Side chain substitutions in a minibinder against Arabidopsis Apoptosis inhibitory 5

The binder covers a mostly helical, largely hydrophobic surface of Arabidopsis Apoptosis inhibitory 5, with charged residues toward its ends. The binder is 91 residues long and meets this surface with its first and third helices.

Target sequence: MVDQYSEDANHMEKLKEFDKRLRESKDKSHGVLYDNDLSLKLQNLQDYEGIIEFSKMSIETKELGVDLIPQYFQFYASHSNQAFDAYNDIIEAVDVNITVRVQAIRNLPLFCKDASEFVSKIIDVLVQCLDIDQQE

Starting binder: PPLTPQERADAEQTAYRLDVARKLVGAYALYLRNNGASDQLIDDFLDDAAAMIAGLEEAAKRLPPRAHARLMHRSSVDLLAKTERKLEAEQ

Computed backbone of the complex, before any changes:
Amino acid sequence: MVDQYSEDANHMEKLKEFDKRLRESKDKSHGVLYDNDLSLKLQNLQDYEGIIEFSKMSIETKELGVDLIPQYFQFYASHSNQAFDAYNDIIEAVDVNITVRVQAIRNLPLFCKDASEFVSKIIDVLVQCLDIDQQE
Amino acid sequence: PPLTPQERADAEQTAYRLDVARKLVGAYALYLRNNGASDQLIDDFLDDAAAMIAGLEEAAKRLPPRAHARLMHRSSVDLLAKTERKLEAEQ
């Protein structure tokens, strides 16, 4: 029988593994996640998909996920809506404490670095954070 | 006497909401620029927003936390709605 701490530790290890592979690919590209190898490009996409999926699994993965989701966001336009929706799900989660919310709010500008289309969505998130009657 | 756990949590939430409001002001200024707002409109918005934030900081000293949070939300929504109407008038 797997207890919650063992499951959380496994999810954290997977999240760190995805991050490690993306970092290594970025370093080899001299800071640009671009490459001409289709199989490596598909692996990088799968690693970012893994970040999106595993960031929501526990309180600990949510804390790391609010850093990782925006860090790689600009490189994966095909996943931008999925990434932002997962990020907003973390902000709204009932088990997220104020420390994680503060961290998540600090990282919001990274979603509009290349795309003005998310500015309106960021505004909506911030207004919702102020609406305590909706949060009950 | 020292703050109760609830009073400490309330103070943390108030500080968090003030920070959210400051970030909202910054994000909306960027929205205005991206949507072709004049420099005068953006400057007027930033002046109104600064006055709003200062008033909310002062009000936190006098209002219960939930009343303060509701005031902050209403004030922010009203400022954005007012500014949106001015943007539409410029377009």
């Amino acid at each position: 029988m797997v207890d919650q701490y063992s499951e959380d530790a496994n999810h954290m290890e997977k999240l760190k593994e995805f991050d490690k592979r993306l970092r290594e690919s970025k370093d080899k590209s001299h800071g640009v996640l671009y490459d001409n190898d289709l199989s490596l490009k598909l692996q990088n996409l799968q690693d970012y998909e893994g970040i999106i999926e595993f960031s929501k699994m526990s309180i600990e993965t949510k804390e790391l996920g609010v850093d990782l989701i925006p860090q790689y966001f600009q490189f994966y336009a095909s996943h931008s809506n999925q990434a932002f929706d997962a990020y907003n799900d973390i902000i709204e989660a009932v088990d997220v404490n104020i420390t994680v919310r503060v961290q998540a709010i600090r990282n919001l500008p990274l979603f509009c670095k290349d795309a003005s289309e998310f500015v309106s969505k960021i505004i909506d998130v911030l207004v919702q954070c102020l609406d305590i009657d909706q949060q009950e | 006497p020292p703050l109760t756990p609830q009073e400490r949590a309330d103070a943390e939430q108030t500080a968090y909401r003030l920070d959210v409001a400051r970030k909202l002001v910054g994000a909306y200024a960027l929205y205005l620029r991206n949507n072709g707002a004049s420099d005068q409109l953006i400057d007027d918005f930033l002046d109104d927003a600064a006055a709003m934030i200062a008033g909310l900081e002062e009000a936190a000293k006098r209002l219960p936390p939930r009343a303060h949070a509701r005031l902050m939300h209403r004030s922010s929504v009203d400022l954005l709605a007012k500014t949106e109407r001015k943007l539409e008038a410029e377009q």

Binder helix 1 lies along the target's Ile98, Val102, Ile105, Val119, Ile123, Leu126 and Leu130, while helix 3 covers the stretch from Leu130 to Asp133. All structures here, and all verdicts on binding, come from computation rather than measurement. Each variant is built on and compared with the template, meaning the best design so far. Substitutions are always in the binder.

1. D19T with Y28F is predicted to stabilize the complex. Neither Asp19 nor Thr19 holds a steady contact with the target, and Phe28, like Tyr28, only grazes the target's Ile123. Elsewhere, binder Tyr16 and Val20 gain contact with the target's Ile105. Shedding a charge and a hydroxyl may suit this nonpolar surface, but neither substitution can be credited separately. Both enter the template.

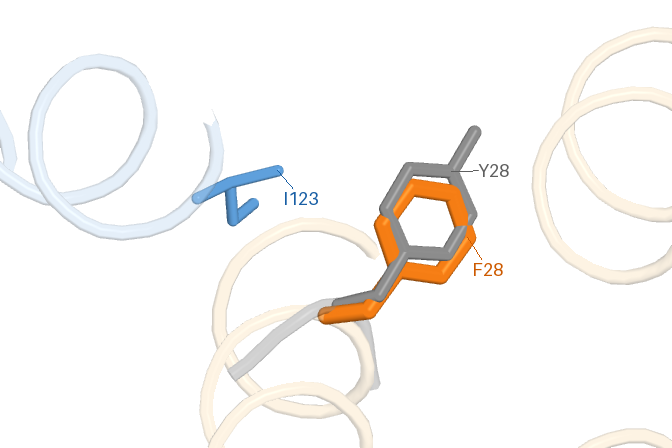
Y28F beside the target's Ile123, with the old side chain in gray, the new one in orange and target residues in blue. Each close-up shows one of several predicted models, with close polar atoms joined by dashes; some don't hold up in repeat predictions, and the text doesn't count them.

2. With Y16W and R66A, predicted affinity falls sharply. Trp16 keeps the target's Ile98 and Arg101 and reaches Val102 and Cys129, but both it and binder Val20 lose Ile105. Ala66 gives up the salt bridges from Arg66 to the target's Asp133 and Glu136, and only brushes Ile132. Either the altered packing or the lost charge pairing could be responsible, and the template stays.

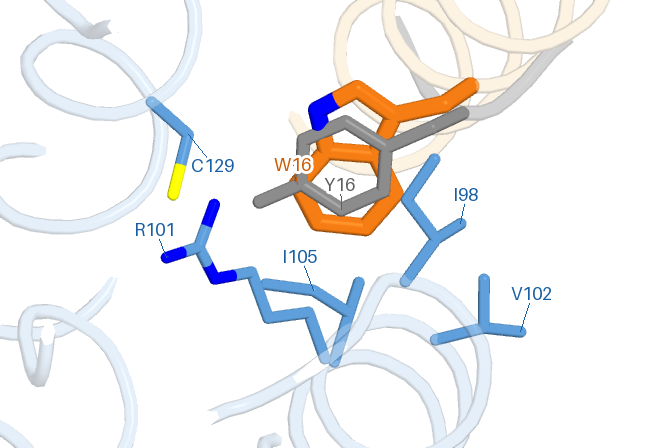
Y16W with the target's Ile98, Arg101, Val102, Ile105 and Cys129.

3. E12W and Y16F together are computed to be strongly unfavorable. In the template, Glu12 rests against the target's Ile98, and Tyr16 against Ile98, Arg101 and Ile105. The variant cannot be placed reliably on the target, so there are no new contacts to show whether the added bulk or the missing hydroxyl matters. Neither is kept.

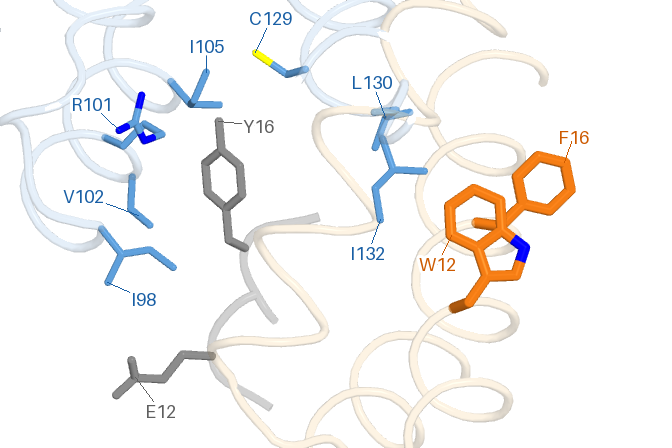
Y16F and E12W near the target's Ile98, Arg101 and Ile105, with the variant laid onto the template's pose.

4. H73Y is predicted to destabilize the complex greatly. His73, on helix 3, lies against the target's Leu130 and Asp131. With the larger tyrosine ring, no dependable binding arrangement emerges, and the contacts leave the cause open. The template is unchanged.

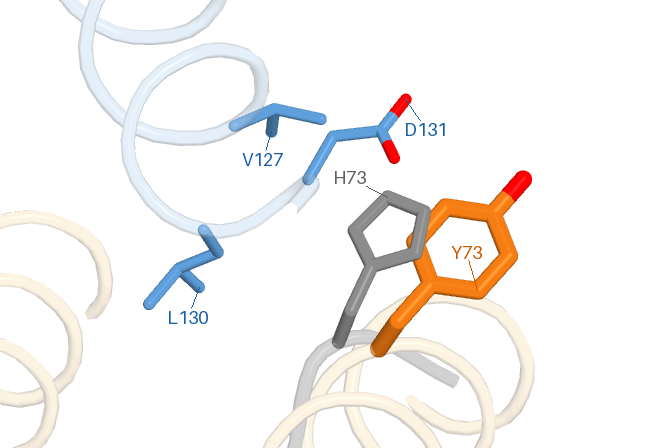
H73Y near the target's Leu130 and Asp131, with the variant laid onto the template's pose.

5. The L24M variant is predicted to bind much more weakly. Leu24 sits against the target's Ile123, Leu126 and Val127. Met24 retains Leu126 and Val127 but loses Ile123, which binder Phe28 now contacts. Branched leucine probably fits this patch better than the slimmer, more flexible methionine, and it stays.

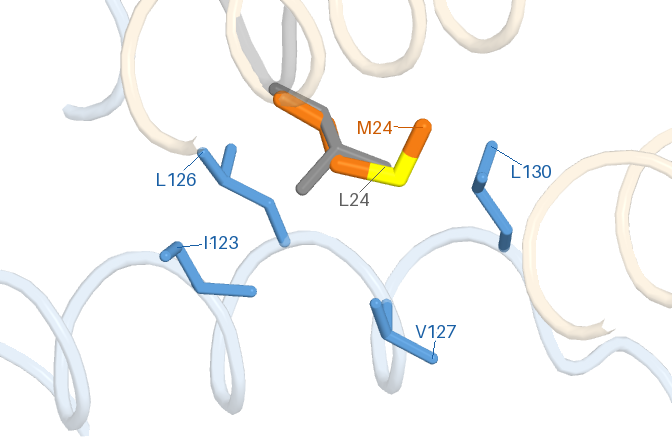
L24M with the target's Ile123, Leu126, Val127 and Leu130.

6. Predicted affinity decreases steeply with Y31R. Tyr31 covers the target's Ile123, whereas Arg31 hydrogen bonds to the backbone of Leu130 and lies against Asp133, with the whole binder in a different pose. A charged side chain seems poorly suited to the original hydrophobic site, and the new hydrogen bond apparently does not compensate. Tyr31 remains.

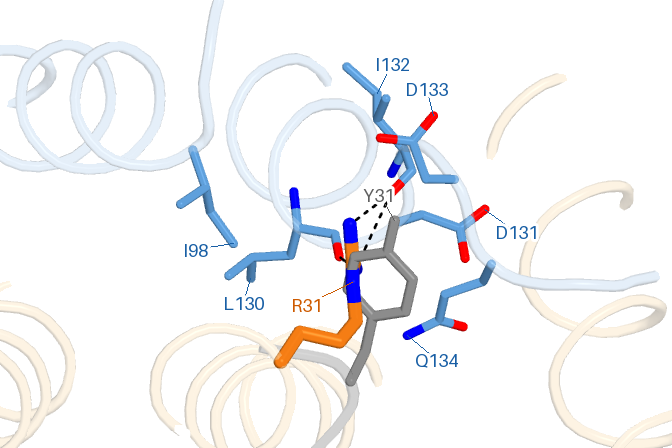
Y31R with the target's Leu130 and Asp133, with the old binder laid onto the new pose.

7. A27I combined with H73Y is computed to be favorable. Ala27 only skims the target's Val119, Ile122, Ile123 and Leu126, while Ile27 nestles against Pro109, Ile122 and Ile123. Tyr73 keeps the histidine's partners, Leu130 and Asp131. Binder Lys23 trades the target's Arg106 for Pro109, Phe28 settles on Ile123, and Tyr31 gains Val119. This variant differs from variant 4 only by A27I, which points to the isoleucine, probably filling space that alanine leaves empty. Both substitutions are carried forward.

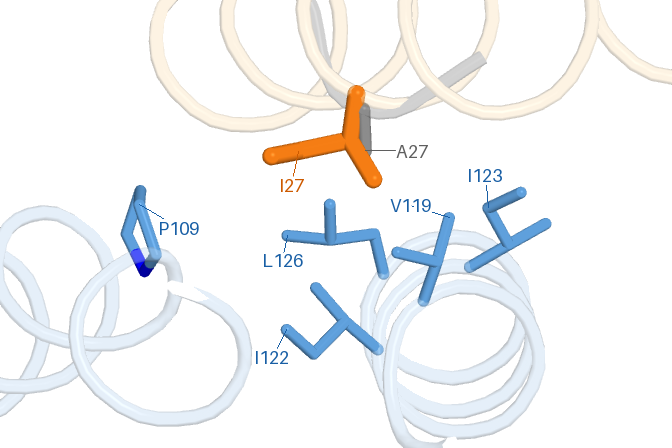
A27I with the target's Pro109, Val119, Ile122, Ile123 and Leu126.

8. L24G brings a large fall in predicted affinity. Of leucine's contacts with the target's Ile123, Leu126 and Val127, only a faint touch on Leu126 survives, and binder Lys23 loses Leu126 as well. Glycine likely leaves a cavity and may also loosen helix 1. Leu24 is retained.

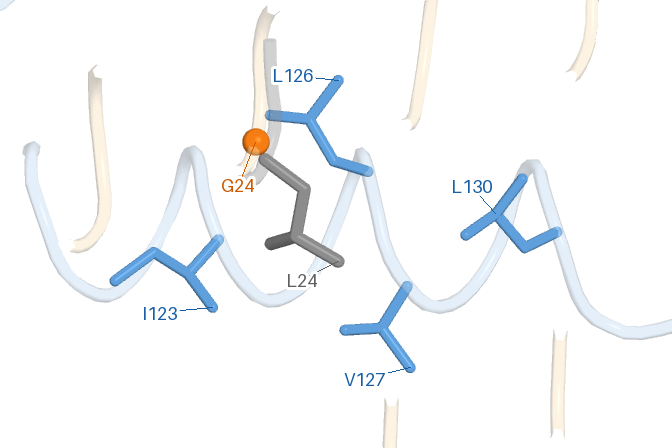
L24G with the target's Ile123, Leu126, Val127 and Leu130.

9. The pair I27M and F28Y is predicted to destabilize the complex severely. Met27 holds the target's Pro109 but lets go of Ile122 and Ile123. Tyr28 leaves Ile123 and scarcely reaches Val119, and binder Arg17 loses Ile132. Poorer coverage around Ile123 is a plausible cause, though it cannot be assigned to one substitution. The template stands.

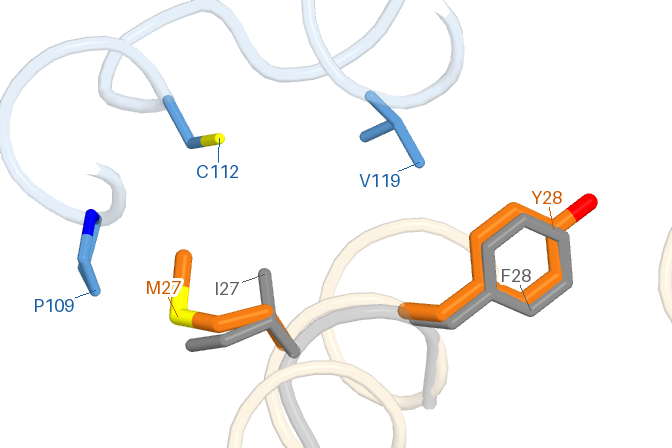
I27M and F28Y with the target's Pro109, Cys112 and Val119, with the old binder laid onto the new pose.

10. With V20I and A69K, the binder is predicted to bind more weakly. Ile20 has the same target partners as valine: Ile105, Leu126, Cys129 and Leu130. Lys69 exchanges alanine's contact with Ile132 for a salt bridge to Asp133. Meanwhile binder Tyr16, Arg17 and Lys23 lose Ile105, Ile132 and Pro109, respectively. Extra bulk at either position may shift helix 1, costing more than the salt bridge returns. Neither is adopted.

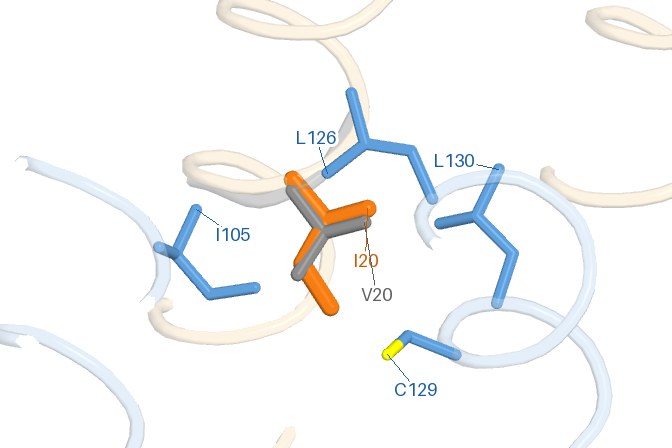
V20I with the target's Ile105, Leu126, Cys129 and Leu130.

11. Y16L is computed to be highly unfavorable. Tyr16 spans the target's Ile98, Arg101, Val102 and Ile105, but leucine reaches only Ile98 and Val102. Binder Arg17 also loses Leu130 and Ile132, and Lys23 loses Pro109, although Ile27 gains Leu126. Tyrosine's length and flat shape appear to help seat this end of the helix, and it stays.

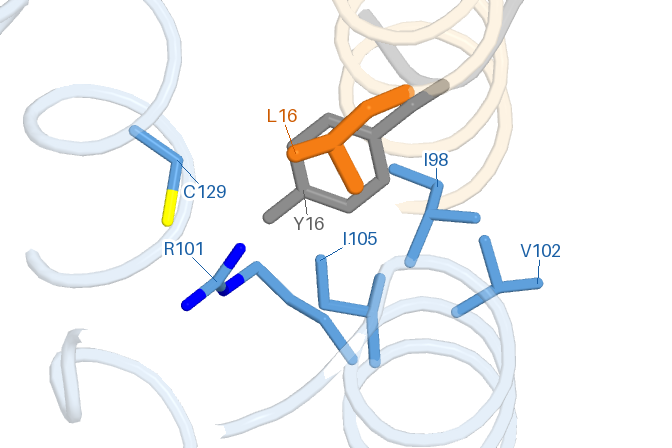
Y16L with the target's Ile98, Arg101, Val102, Ile105 and Cys129.

12. Predicted affinity drops far below the template's with E12D and Y31M. Glu12 has only a glancing contact with the target's Ile98, while Tyr31 covers Val119 and Ile123. The variant's placement is too uncertain to read contacts from. Losing the ring may matter, but its effect cannot be separated from shortening residue 12. Both are discarded.

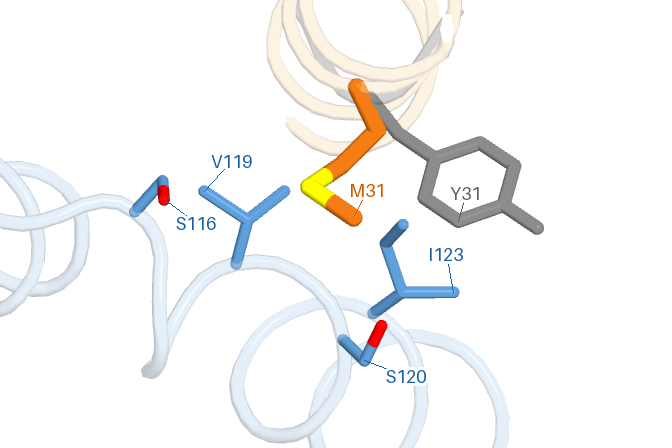
Y31M near the target's Val119 and Ile123, with the variant laid onto the template's pose.

13. V20F is predicted to destabilize the complex markedly. Val20 is enclosed by the target's Ile105, Leu126, Cys129 and Leu130, and the phenylalanine variant finds no trustworthy fit. The ring is probably too large for a space that valine already fills. Val20 stays.

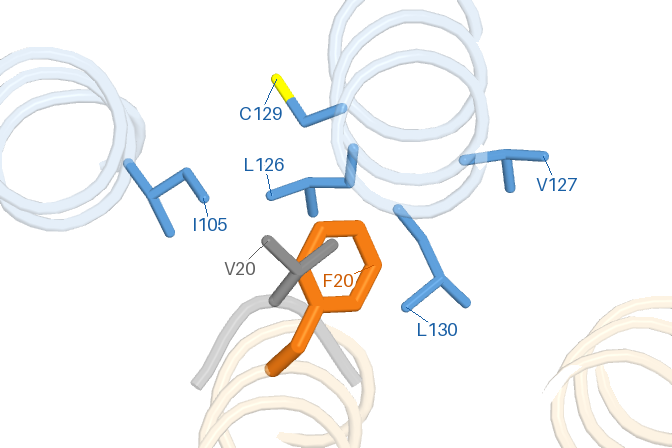
V20F with the target's Ile105, Leu126, Val127, Cys129 and Leu130.

14. L24Y with L30T decreases predicted affinity greatly. In the template, Leu24 meets the target's Ile123, Leu126 and Val127, and Leu30 meets Val119. The variant has no well-defined position on the target. Each substitution brings a hydroxyl to a hydrophobic contact and changes its shape, so either could be at fault. Both leucines remain.

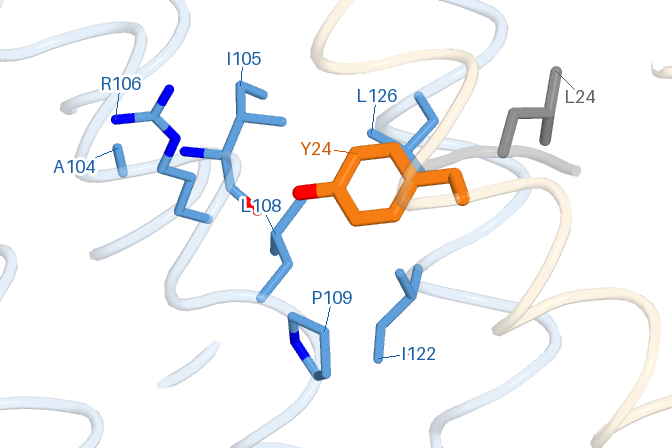
L24Y near the target's Ile105, Pro109, Ile122 and Leu126, with the variant laid onto the template's pose.

15. With K23V, predicted affinity rises. Valine touches the same target residues as lysine, namely Ile105, Pro109 and Leu126. Elsewhere, binder Glu12 closes on Ile98 and Leu30 gains Cys112. A compact, uncharged side chain probably suits these nonpolar neighbors better, and it may also avoid repulsion from the target's nearby Arg106. K23V joins the template.

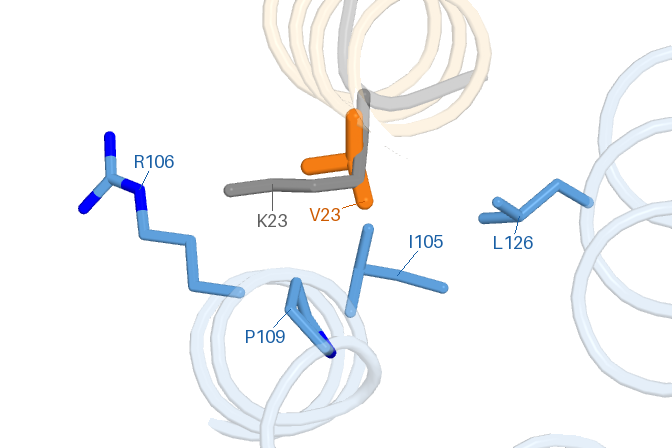
K23V with the target's Ile105, Arg106, Pro109 and Leu126.

16. Y16H and R70S are together computed to be unfavorable. The smaller His16 keeps the target's Ile98, Arg101 and Val102 but misses Ile105. Ser70 makes no lasting contact, forfeiting arginine's hold on Ile132 and its salt bridge to Asp133. Binder Thr19 picks up Arg106, which seems too little to offset these losses. Their separate costs are unknown, and the template stays.

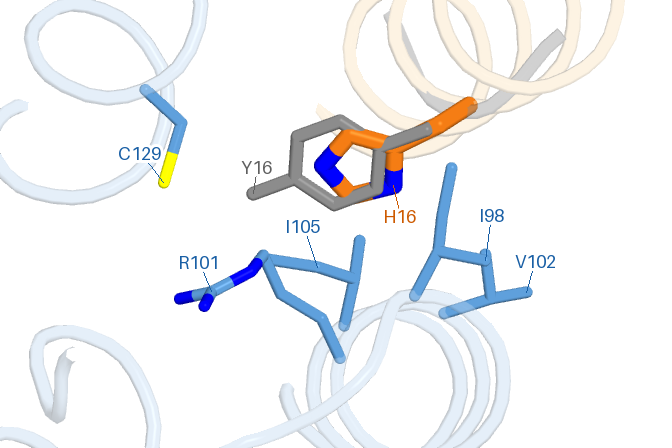
Y16H with the target's Ile98, Arg101, Val102, Ile105 and Cys129.

17. The variant carrying I27R and Y31F is predicted to bind far more weakly. Ile27 normally fits against the target's Pro109, Ile122 and Ile123, and Tyr31 against Val119 and Ile123. No reliable complex is modelled for the variant. Burying arginine's charge is a likely problem, although the loss of tyrosine's hydroxyl is not tested separately. Neither is kept.

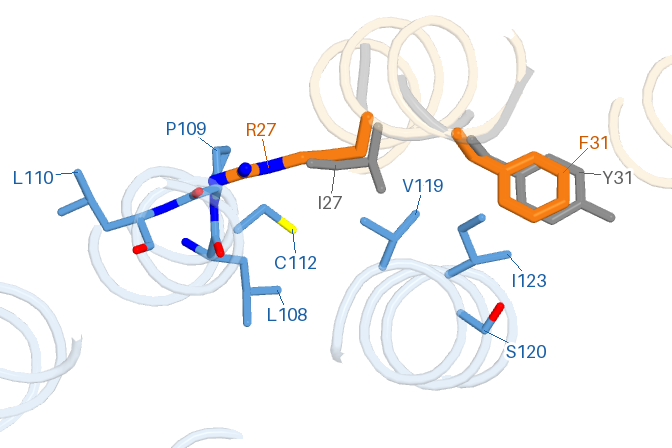
I27R and Y31F near the target's Pro109, Val119 and Ile123, with the variant laid onto the template's pose.

18. Y31W leaves predicted affinity essentially unchanged. Tryptophan covers the target's Val119 and Ile123 just as tyrosine does. The site seems to have room for a larger aromatic side chain without rewarding it, so Tyr31 is retained.

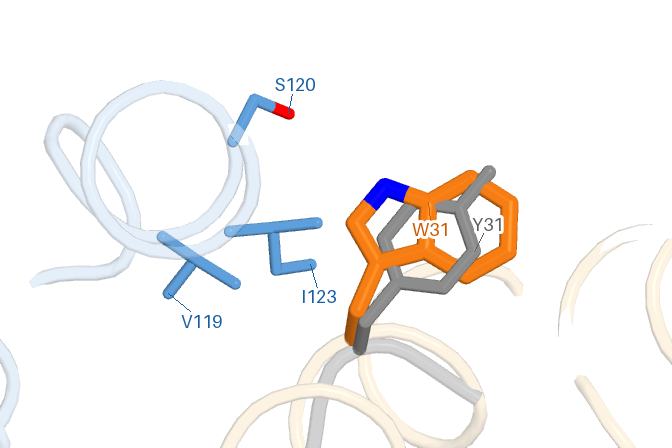
Y31W with the target's Val119, Ser120 and Ile123.

The best design overall is variant 15, which carries D19T, K23V, A27I, Y28F and H73Y. It is predicted to bind much more tightly than the starting binder, and its interface is modelled with confidence.

Final binder: PPLTPQERADAEQTAYRLTVARVLVGIFALYLRNNGASDQLIDDFLDDAAAMIAGLEEAAKRLPPRAHARLMYRSSVDLLAKTERKLEAEQ

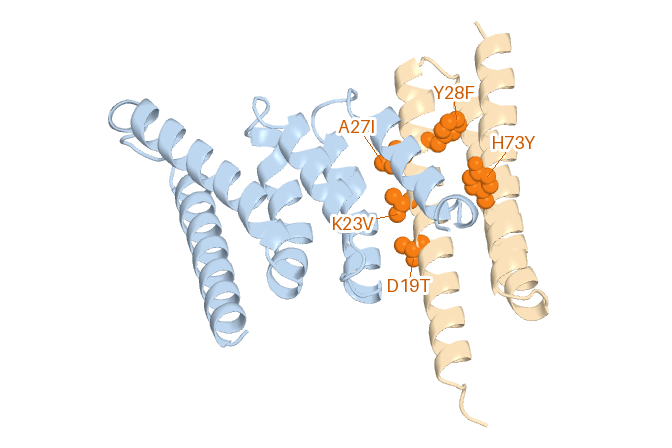
The final complex, with the target in pale blue, the binder in pale orange and side chains that differ from the start as orange spheres.

Against this target, the predictions favor closely fitted, branched hydrophobic side chains along the middle of binder helix 1. Val20 sits between the target's Ile105 and Leu130, Val23 against Ile105, Pro109 and Leu126, Leu24 against Ile123, Leu126 and Val127, and Ile27 against Pro109, Ile122 and Ile123. Aromatic residues flank this core: tyrosine at binder position 16 for the patch from Ile98 to Ile105, and tyrosine or tryptophan at 31 for Val119 and Ile123.

On helix 3, the favored design keeps Arg66 and Ala69 against the target's Ile132 and Arg70 paired with Asp133, though these positions are varied only alongside others. Met72 and Tyr73 cover Leu130, but Tyr73 is tolerated only in the designs that also have Ile27.

The predictions argue against leucine at binder position 16, phenylalanine at 20, methionine or glycine at 24, and charged side chains facing the hydrophobic surface, as at 23 and 31. Greater size or a new salt bridge is no guarantee of a predicted gain, and the shape of the fit appears to matter more.